A phenylalanine on a β-strand of the target, a CARDB domain-containing protein, offered an aromatic surface to an antibody Fv. Around it, the site comprised small and hydrophobic strand residues, a glycine-rich loop, and two loop residues of opposite charge.

Target sequence: MTVTGVQRAQTGGLHAVVVTIVNTGLDTASYAVQVDFTDTSGKAVDSAVVGVEGLPAGDKAQPIAFSRAPADQTLLPVVVKAVRF

Starting Fv: VH: QVQLKQSGPGLVQPGGSLSITCTVSGFSLEFFIIHWVRQSPGKGLEWLGVIESDGSTNYNTPFTSRLSINKDNSKSQVFFKMNSLQSNDTAIYYCARGMFSPLDGFNYWGQGTLVTVSA VL: DIQMTQSPVILSVSPGERVSFSCRASQSVYVLLHWYQQRTNGSPRLLIKYASTLHSGIPSRFSGSGSGTDFTLSINSVESEDIADYYCQQSYSTLWTFGAGTKLELK

Backbone model:
């Protein structure tokens, strides 16, 4: 799983990241992914969970994780947990 | 298929209590958030409260003293209880599924439970 | 509380016409704004999430735009099955609120 930042103009100014989820398994599966928004020291200032329901084998999904942390704060997104179910 | 099925309609006397069971299928309450919303001619759609995947709850301010939401993950059931109903609580009550975040919209809704409060 | 104001109360259009629904928030909700359709005797149905993202299974004639306080839902060619009430809802505040709705009628 990978995360990519989203331009603030596209979100109206919220911190946002695209989480790319690929089902590399053989069966349809659902995924939940926890993303931490970390400050420049590596400390998590906010956290979000995103996911996809019923993703077919071989397919990908790109849900967006948002943070309501102050818009003027620089945050680095980190995937800290992923669950396949 | 994702489904939320609500227990049937209720007639409640003023001051009485309302209990609705929302039985879910096609997903696990372990991973999804359930909201409760009511709809009335006077106030339209009104958010009442939420139970998150971990069981924590949050209630709309006017309802904090008389609303309780609980769940049983193993039975796939969410329980809505409201006390001290008055005539202005007459409404259709819905359970609705959020995705994984409280910032998401409500992507599946129960069929609604008509609750009438009459003297 | 963040108040959501929808206008107009009623839209009357002919089949095939383009229609737009307005929703205004009392303060910025960024893009955390969702649109629902409710047909007579039905439950609400999610159409648009995060202001502009079409929900799975929703026809492409529906679209959404806006951010901050001003939002628009559009149907580019109205069909008879689109007769319904339409609601906006913000999820920025932990006290989620809905607009009062706009009724779509066919002439």
């Amino acid at each position: 799983m990978t995360v990519t930042g989203v331009q603030r103009a596209q979100t109206g100014g919220l911190h946002a990241v695209v989480v790319t989820i690929v089902n590399t398994g053989l069966d349809t599966a659902s995924y939940a992914v926890q993303v931490d928004f970390t400050d420049t020291s590596g400390k998590a200032v906010d956290s979000a969970v995103v996911g996809v329901e019923g993703l077919p084998a071989g397919d990908k999904a790109q849900p967006i994780a948002f943070s309501r942390a102050p818009a003027d704060q620089t945050l680095l997104p980190v995937v800290v947990k992923a669950v396949r179910f | 298929q994702v489904q939320l099925k609500q227990s049937g309609p209720g007639l409640v006397q003023p001051g009485g209590s309302l209990s609705i069971t929302c039985t879910v299928s096609g997903f696990s309450l372990e991973f999804f958030i359930i909201h409760w919303v009511r709809q009335s001619p006077g106030k339209g759609l009104e958010w009442l409260g939420v139970i998150e995947s971990d069981g924590s709850t949050n209630y709309n301010t006017p309802f904090t003293s008389r609303l309780s939401i609980n769940k049983d993950n193993s039975k796939s059931q969410v329980f809505f209880k409201m006390n001290s109903l008055q005539s202005n609580d007459t409404a259709i009550y819905y359970c609705a599924r959020g995705m994984f975040s409280p910032l998401d919209g409500f992507n599946y809704w129960g069929q609604g439970t008509l609750v009438t409060v009459s003297a | 509380d963040i108040q959501m104001t929808q206008s107009p109360v009623i839209l009357s259009v002919s089949p095939g016409e383009r229609v737009s629904f307005s929703c205004r928030a009392s303060q910025s909700v960024y893009v955390l704004l969702h649109w629902y359709q409710q047909r007579t005797n039905g439950s609400p149905r999610l159409l648009i999430k995060y202001a502009s993202t079409l929900h799975s299974g929703i026809p492409s004639r529906f679209s959404g735009s806006g951010s901050g306080t001003d939002f628009t839902l559009s149907i580019n060619s109205v069909e008879s099955e689109d007769i319904a009430d339409y609601y906006c809802q913000q999820s920025y505040s932990t006290l989620w609120t809905f607009g009062a709705g706009t009724k779509l009628e066919l002439k």

Binder residues are labelled HC (heavy chain) or LC (light chain) and numbered sequentially along each chain, while unlabelled residues belong to the target. All structures and effects described here were computed from models of the interface, and none was measured.

In the starting model, that phenylalanine, F66, lay against HC L103 and LC V31, L32 and Y50. HC F31, F32 and F100 gathered around F85, and HC R97 formed a salt bridge with E53. LC Y30 rested on G13 and L14, while LC Y92 met R68. Each variant was built on, and compared with, the best design so far, called the reference.

With HC E30→K/F31→Y/L103→I, predicted affinity increased. In CDR-H1, HC Y31 lay against V83 and F85 as phenylalanine had, and HC position 30 had no lasting contact with either charge. In CDR-H3, HC I103 retained the leucine's contacts with F66 and R68. The conservative replacements may have refined the fit, but the unchanged partners did not reveal which edit mattered. This variant became the reference.

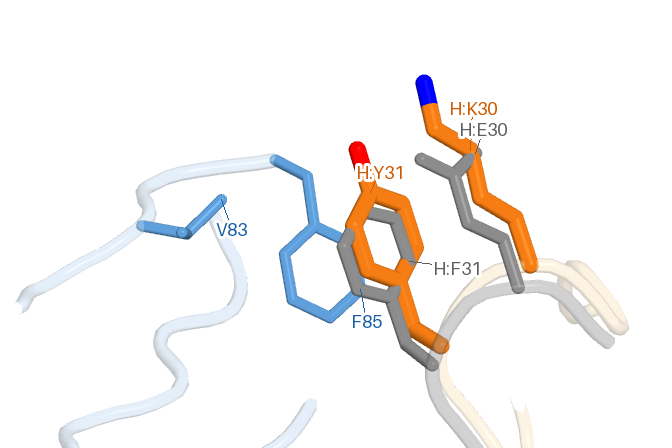
HC F31→Y and E30→K are shown with target V83 and F85, with old side chains in gray, new ones in orange and target residues in blue. Only one of the repeated predictions is pictured each time, with dashes for its possible hydrogen bonds; the text counts only contacts that most of the models share.

LC Y50→I/Y92→Q was predicted to be highly damaging. LC I50 in CDR-L2 still touched F66, and LC Q92 in CDR-L3 kept both the packing and the backbone hydrogen bond with R68. The contacts alone therefore did not explain the loss, although glutamine may have been a poor substitute for a flat ring beside arginine.

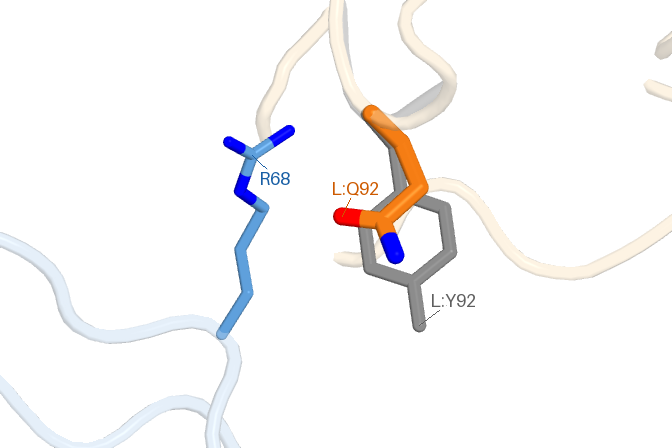
LC Y92→Q is shown with target R68.

Predicted affinity decreased sharply with HC F32→Y/R97→T, and the complex could not be modelled reliably. In the reference, HC F32 in CDR-H1 lay against E53 and F85, while HC R97 in CDR-H3 paired with E53. Short, neutral threonine could not reproduce that salt bridge, a plausible cause of the loss, though the added hydroxyl at HC position 32 may also have contributed.

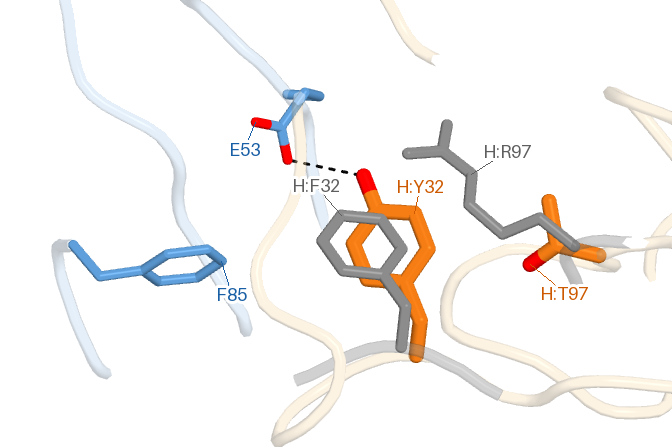
HC F32→Y and R97→T are shown with target E53 and F85.

The pairing of HC R97→N with LC Y30→H was predicted to be very harmful and left the binding arrangement uncertain. Asparagine removed the charge facing E53, and histidine put a smaller, more polar ring where LC Y30 in CDR-L1 had covered G13 and L14. Either could have weakened the interface.

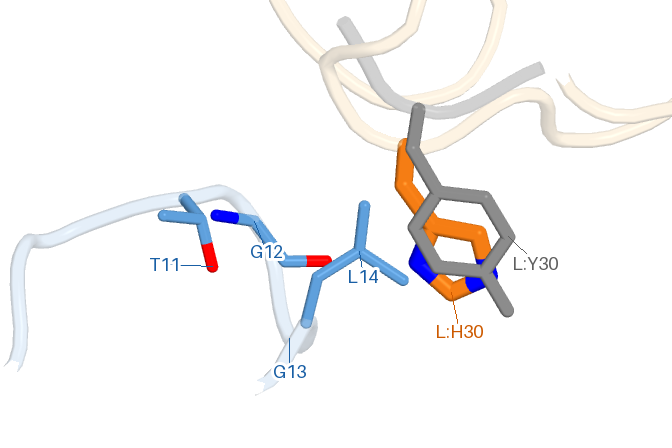
LC Y30→H is shown with the target loop from T11 to L14.

For HC G26→Q with LC Y50→G, predicted affinity decreased. HC G26 in CDR-H1 had only grazed E53, and glutamine found no stable partner. LC G50, lacking a side chain, lost the contact with F66. Nearby, LC S91 gained a backbone hydrogen bond to R68, while LC L32 lost a contact with R68 that was present in the reference. Uncovering part of F66 was a likely cost.

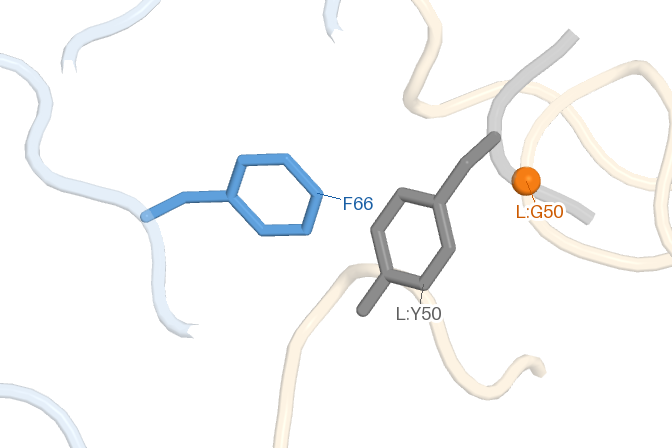
LC Y50→G is shown with target F66.

HC Y31→Q combined with LC Y30→T/L32→D was predicted to be severely damaging, and no dependable model of the complex emerged. The edits removed the rings that had covered V83 and F85 on one side and G13 and L14 on the other. They also put a carboxylate where LC L32 in CDR-L1 had touched L14, F66 and R68. Burying charge against leucine and phenylalanine is costly, which may have outweighed any attraction to the arginine.

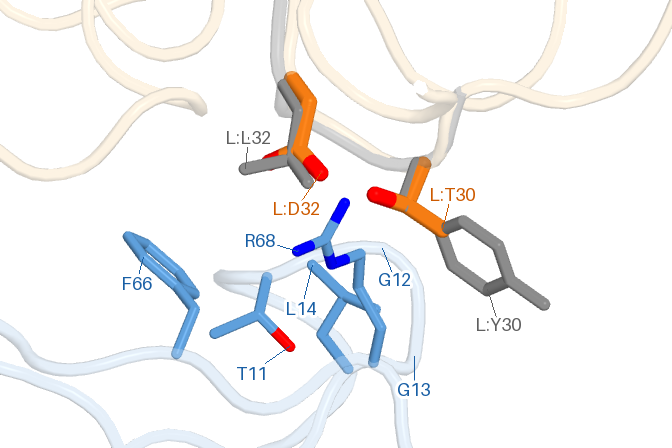
LC Y30→T and L32→D are overlaid on the reference pose, with target T11 to L14, F66 and R68.

LC Y30→E/Y92→N/T94→A was predicted to be harmful. LC E30 still reached L14 but no longer covered G13. LC N92 preserved the backbone hydrogen bond with R68 but lost the packing, and LC A94 gave up the threonine's marginal contact with the same arginine. The smaller polar side chains apparently could not replace the broad surfaces of the two tyrosines.

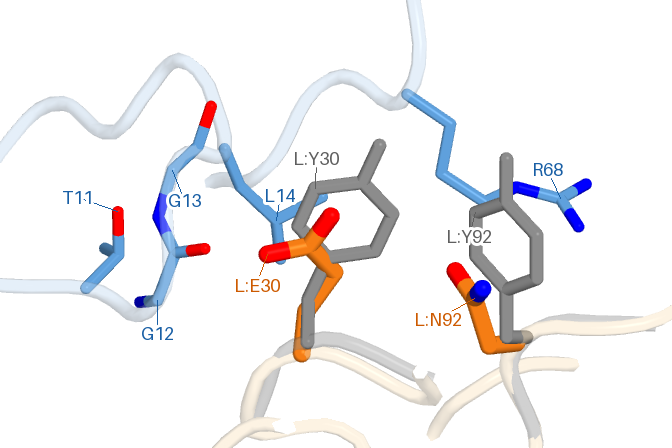
LC Y30→E and Y92→N are shown with target T11 to L14 and R68.

Predicted affinity also decreased with LC V31→I/Y50→I. In CDR-L1, LC I31 kept the valine's contact with F66 but lost T11, and this time LC I50 had no steady hold on F66. HC F100 gained a contact with V52, and R68 again gained the LC S91 hydrogen bond while losing LC L32. Both replacements were hydrophobic, suggesting that shape also mattered around F66.

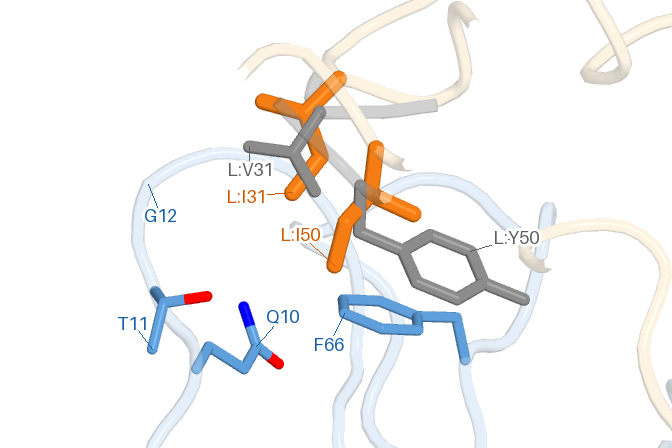
LC V31→I and Y50→I are shown with target Q10, T11, G12 and F66.

HC S101→D/F106→M, both in CDR-H3, was predicted to be advantageous. HC S101 had only brushed V49, whereas aspartate formed a hydrogen bond to its backbone. A carboxylate is a good acceptor for an exposed strand amide, making this an attractive explanation. However, HC M106, which like the phenylalanine made no regular target contact, could have acted through the loop's shape. LC Y30 also gained a contact with G12. Both edits were carried into the new reference.

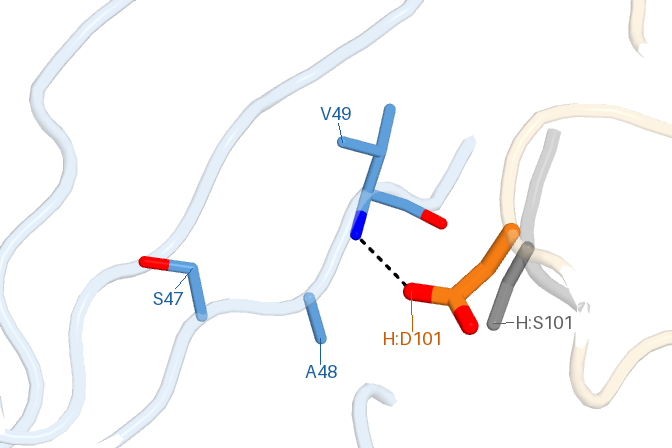
HC S101→D is shown with target S47, A48 and V49.

A large decrease in predicted affinity followed HC F100→Y with LC Y50→P/Y92→M, and the Fv could not be placed with confidence. HC F100 in CDR-H3 had lain across A32, V49, G51 and F85, a nonpolar patch that might accommodate a hydroxyl poorly. The LC edits also removed the rings against F66 and R68, and proline could have distorted CDR-L2, so no single cause could be assigned.

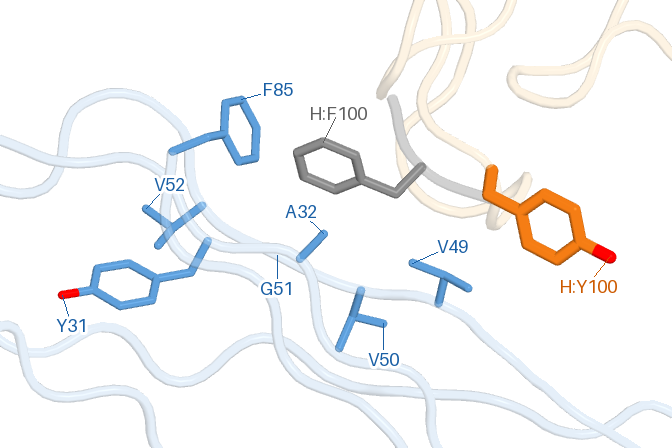
HC F100→Y is shown with target Y31, A32, V49 to V52 and F85.

HC I103→V together with LC V31→Q was predicted to be damaging. The shorter HC V103 kept R68 but lost F66. LC Q31 stayed against T11 and added a hydrogen bond to its backbone, yet it too lost F66. The new polar contact seemed insufficient to repay the loss of hydrophobic cover on that ring.

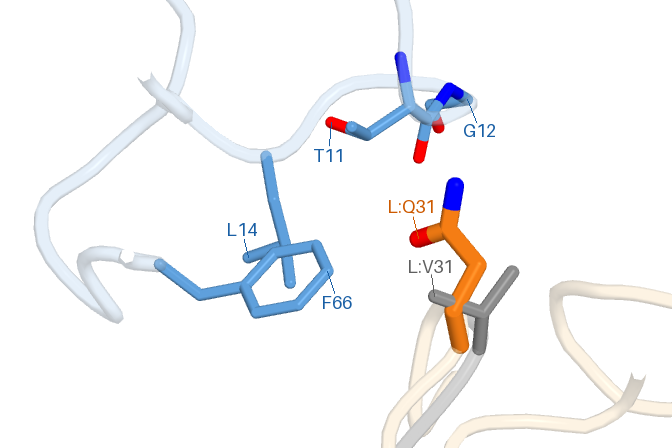
LC V31→Q is shown with target T11, G12, L14 and F66.

Introducing HC F32→N and LC Y50→N decreased predicted affinity greatly, leaving no trustworthy arrangement of the complex. HC F32 had covered E53 and F85, and LC Y50 had covered F66. Small polar amides were probably ill suited to replacing rings beside both target phenylalanines at once.

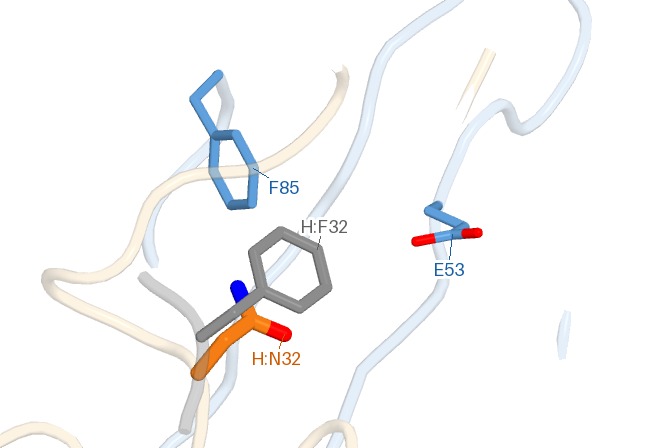
HC F32→N is shown with target E53 and F85.

HC S53→A with LC W96→L was predicted to be helpful. Neither position, in CDR-H2 and CDR-L3 respectively, consistently touched the target before or after. LC S91 gained its backbone hydrogen bond with R68 and LC L32 lost its contact there, but the same exchange had occurred in variants with lower predicted affinity. The contacts thus left the gain unexplained, and an indirect effect on the loops was possible. This variant became the reference.

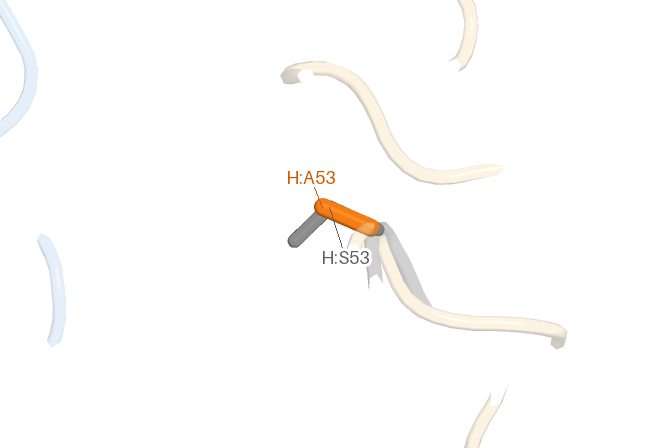
HC S53→A is shown, with no target residue close enough to be drawn.

LC Y50→I/T94→D was predicted to be tolerated, with little net change. LC I50 maintained contact with F66, and in CDR-L3, LC D94 turned a glancing contact with R68 into a salt bridge. Both edits may have been nearly neutral, or the charge pair may have offset a cost of isoleucine. Either way, tyrosine was not indispensable at LC position 50 in this setting. The reference was kept.

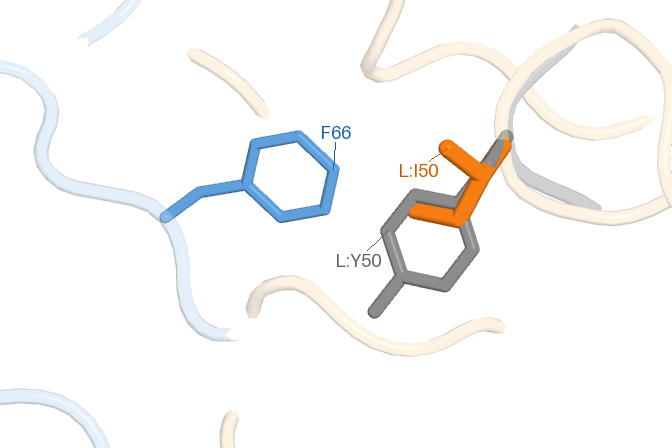
LC Y50→I is shown with target F66.

With HC R97→Q and LC Y92→S, predicted affinity decreased steeply. HC Q97 made only faint contact with E53 in place of the salt bridge. LC S92 kept the backbone hydrogen bond with R68, which needs no particular side chain, but lost the packing against R68 and L14 that tyrosine had in this reference. LC V31 regained a contact with T11, apparently small compensation for losing both a charge pair and a ring.

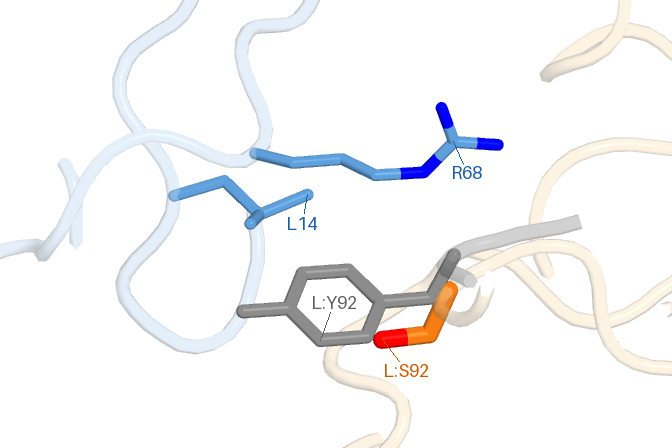
LC Y92→S is shown with target L14 and R68.

HC I103→A alongside LC Y30→N/L32→I was predicted to be harmful. HC A103 lost F66 and only skimmed R68. LC N30 kept L14 and formed a hydrogen bond to the T11 backbone, but left G13. LC I32, though an isomer of leucine, held neither L14 nor F66, and LC Y92 lost its packing on R68. Again, an added hydrogen bond did not appear to make up for lost nonpolar contact.

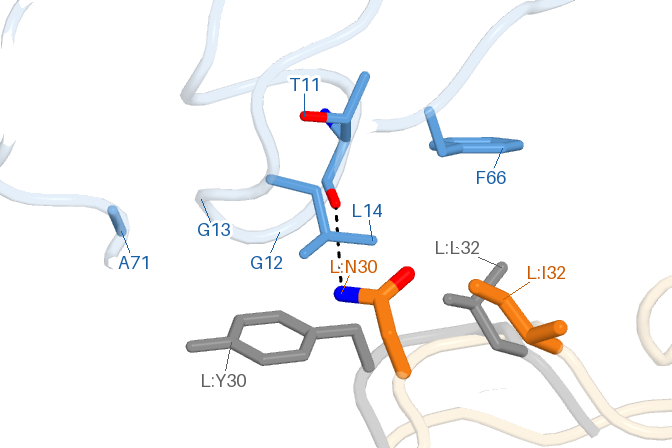
LC Y30→N and L32→I are shown with target T11 to L14, F66 and A71.

HC F100→W/P102→R/I103→V, all in CDR-H3, was predicted to be strongly damaging. The larger HC W100 lay along V49 to V52 but lost A32 and F85. HC P102 had made no sustained contact, whereas arginine brought a positive charge close to R68. HC V103 lost F66 and scarcely reached R68. Altered fit, repulsion and reduced packing could each have contributed.

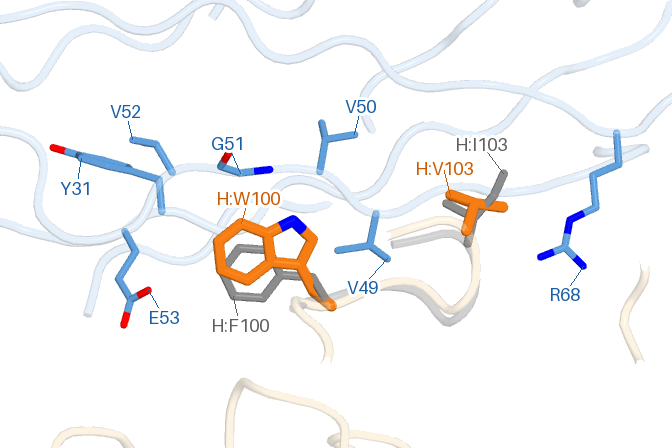
HC F100→W and I103→V are shown with target Y31, V49 to E53 and R68.

The best design overall carried HC E30→K/F31→Y/S53→A/S101→D/L103→I/F106→M and LC W96→L. Its predicted affinity was much higher than that of the starting Fv, and its interface was modelled with moderate confidence.

Final Fv: VH: QVQLKQSGPGLVQPGGSLSITCTVSGFSLKYFIIHWVRQSPGKGLEWLGVIEADGSTNYNTPFTSRLSINKDNSKSQVFFKMNSLQSNDTAIYYCARGMFDPIDGMNYWGQGTLVTVSA VL: DIQMTQSPVILSVSPGERVSFSCRASQSVYVLLHWYQQRTNGSPRLLIKYASTLHSGIPSRFSGSGSGTDFTLSINSVESEDIADYYCQQSYSTLLTFGAGTKLELK

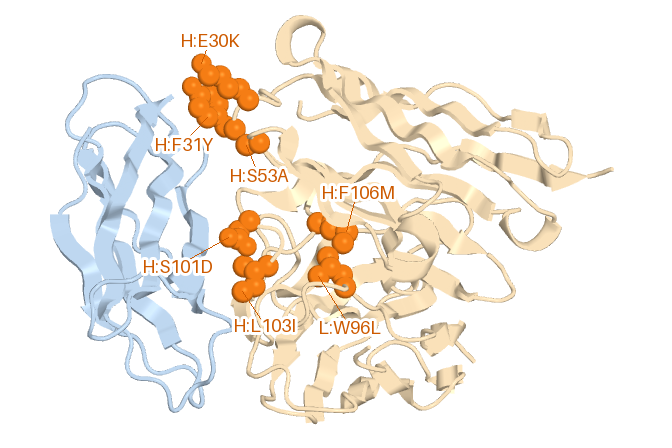
The final complex is shown with the target in pale blue, the binder in pale orange and side chains that differ from the start as orange spheres.

Because edits were always made in groups, the preferences of single positions remained inferences. Taken together, the predictions favored hydrophobic cover for both target phenylalanines. Around F85 and its neighboring strands, this meant aromatic rings at HC 31 and 32 and phenylalanine at HC 100. Around F66, it meant isoleucine or leucine at HC 103, valine at LC 31, leucine at LC 32, and tyrosine at LC 50, where isoleucine was tolerated in one combination. They also favored arginine at HC 97 opposite E53, aspartate at HC 101 beside the V49 backbone, tyrosine at LC 30 over G13 and L14, and tyrosine at LC 92 against R68. They disfavored neutralizing HC R97, shortening HC I103, enlarging HC F100, placing positive charge near R68, and trading nonpolar packing for polar side chains, even when a new hydrogen bond formed.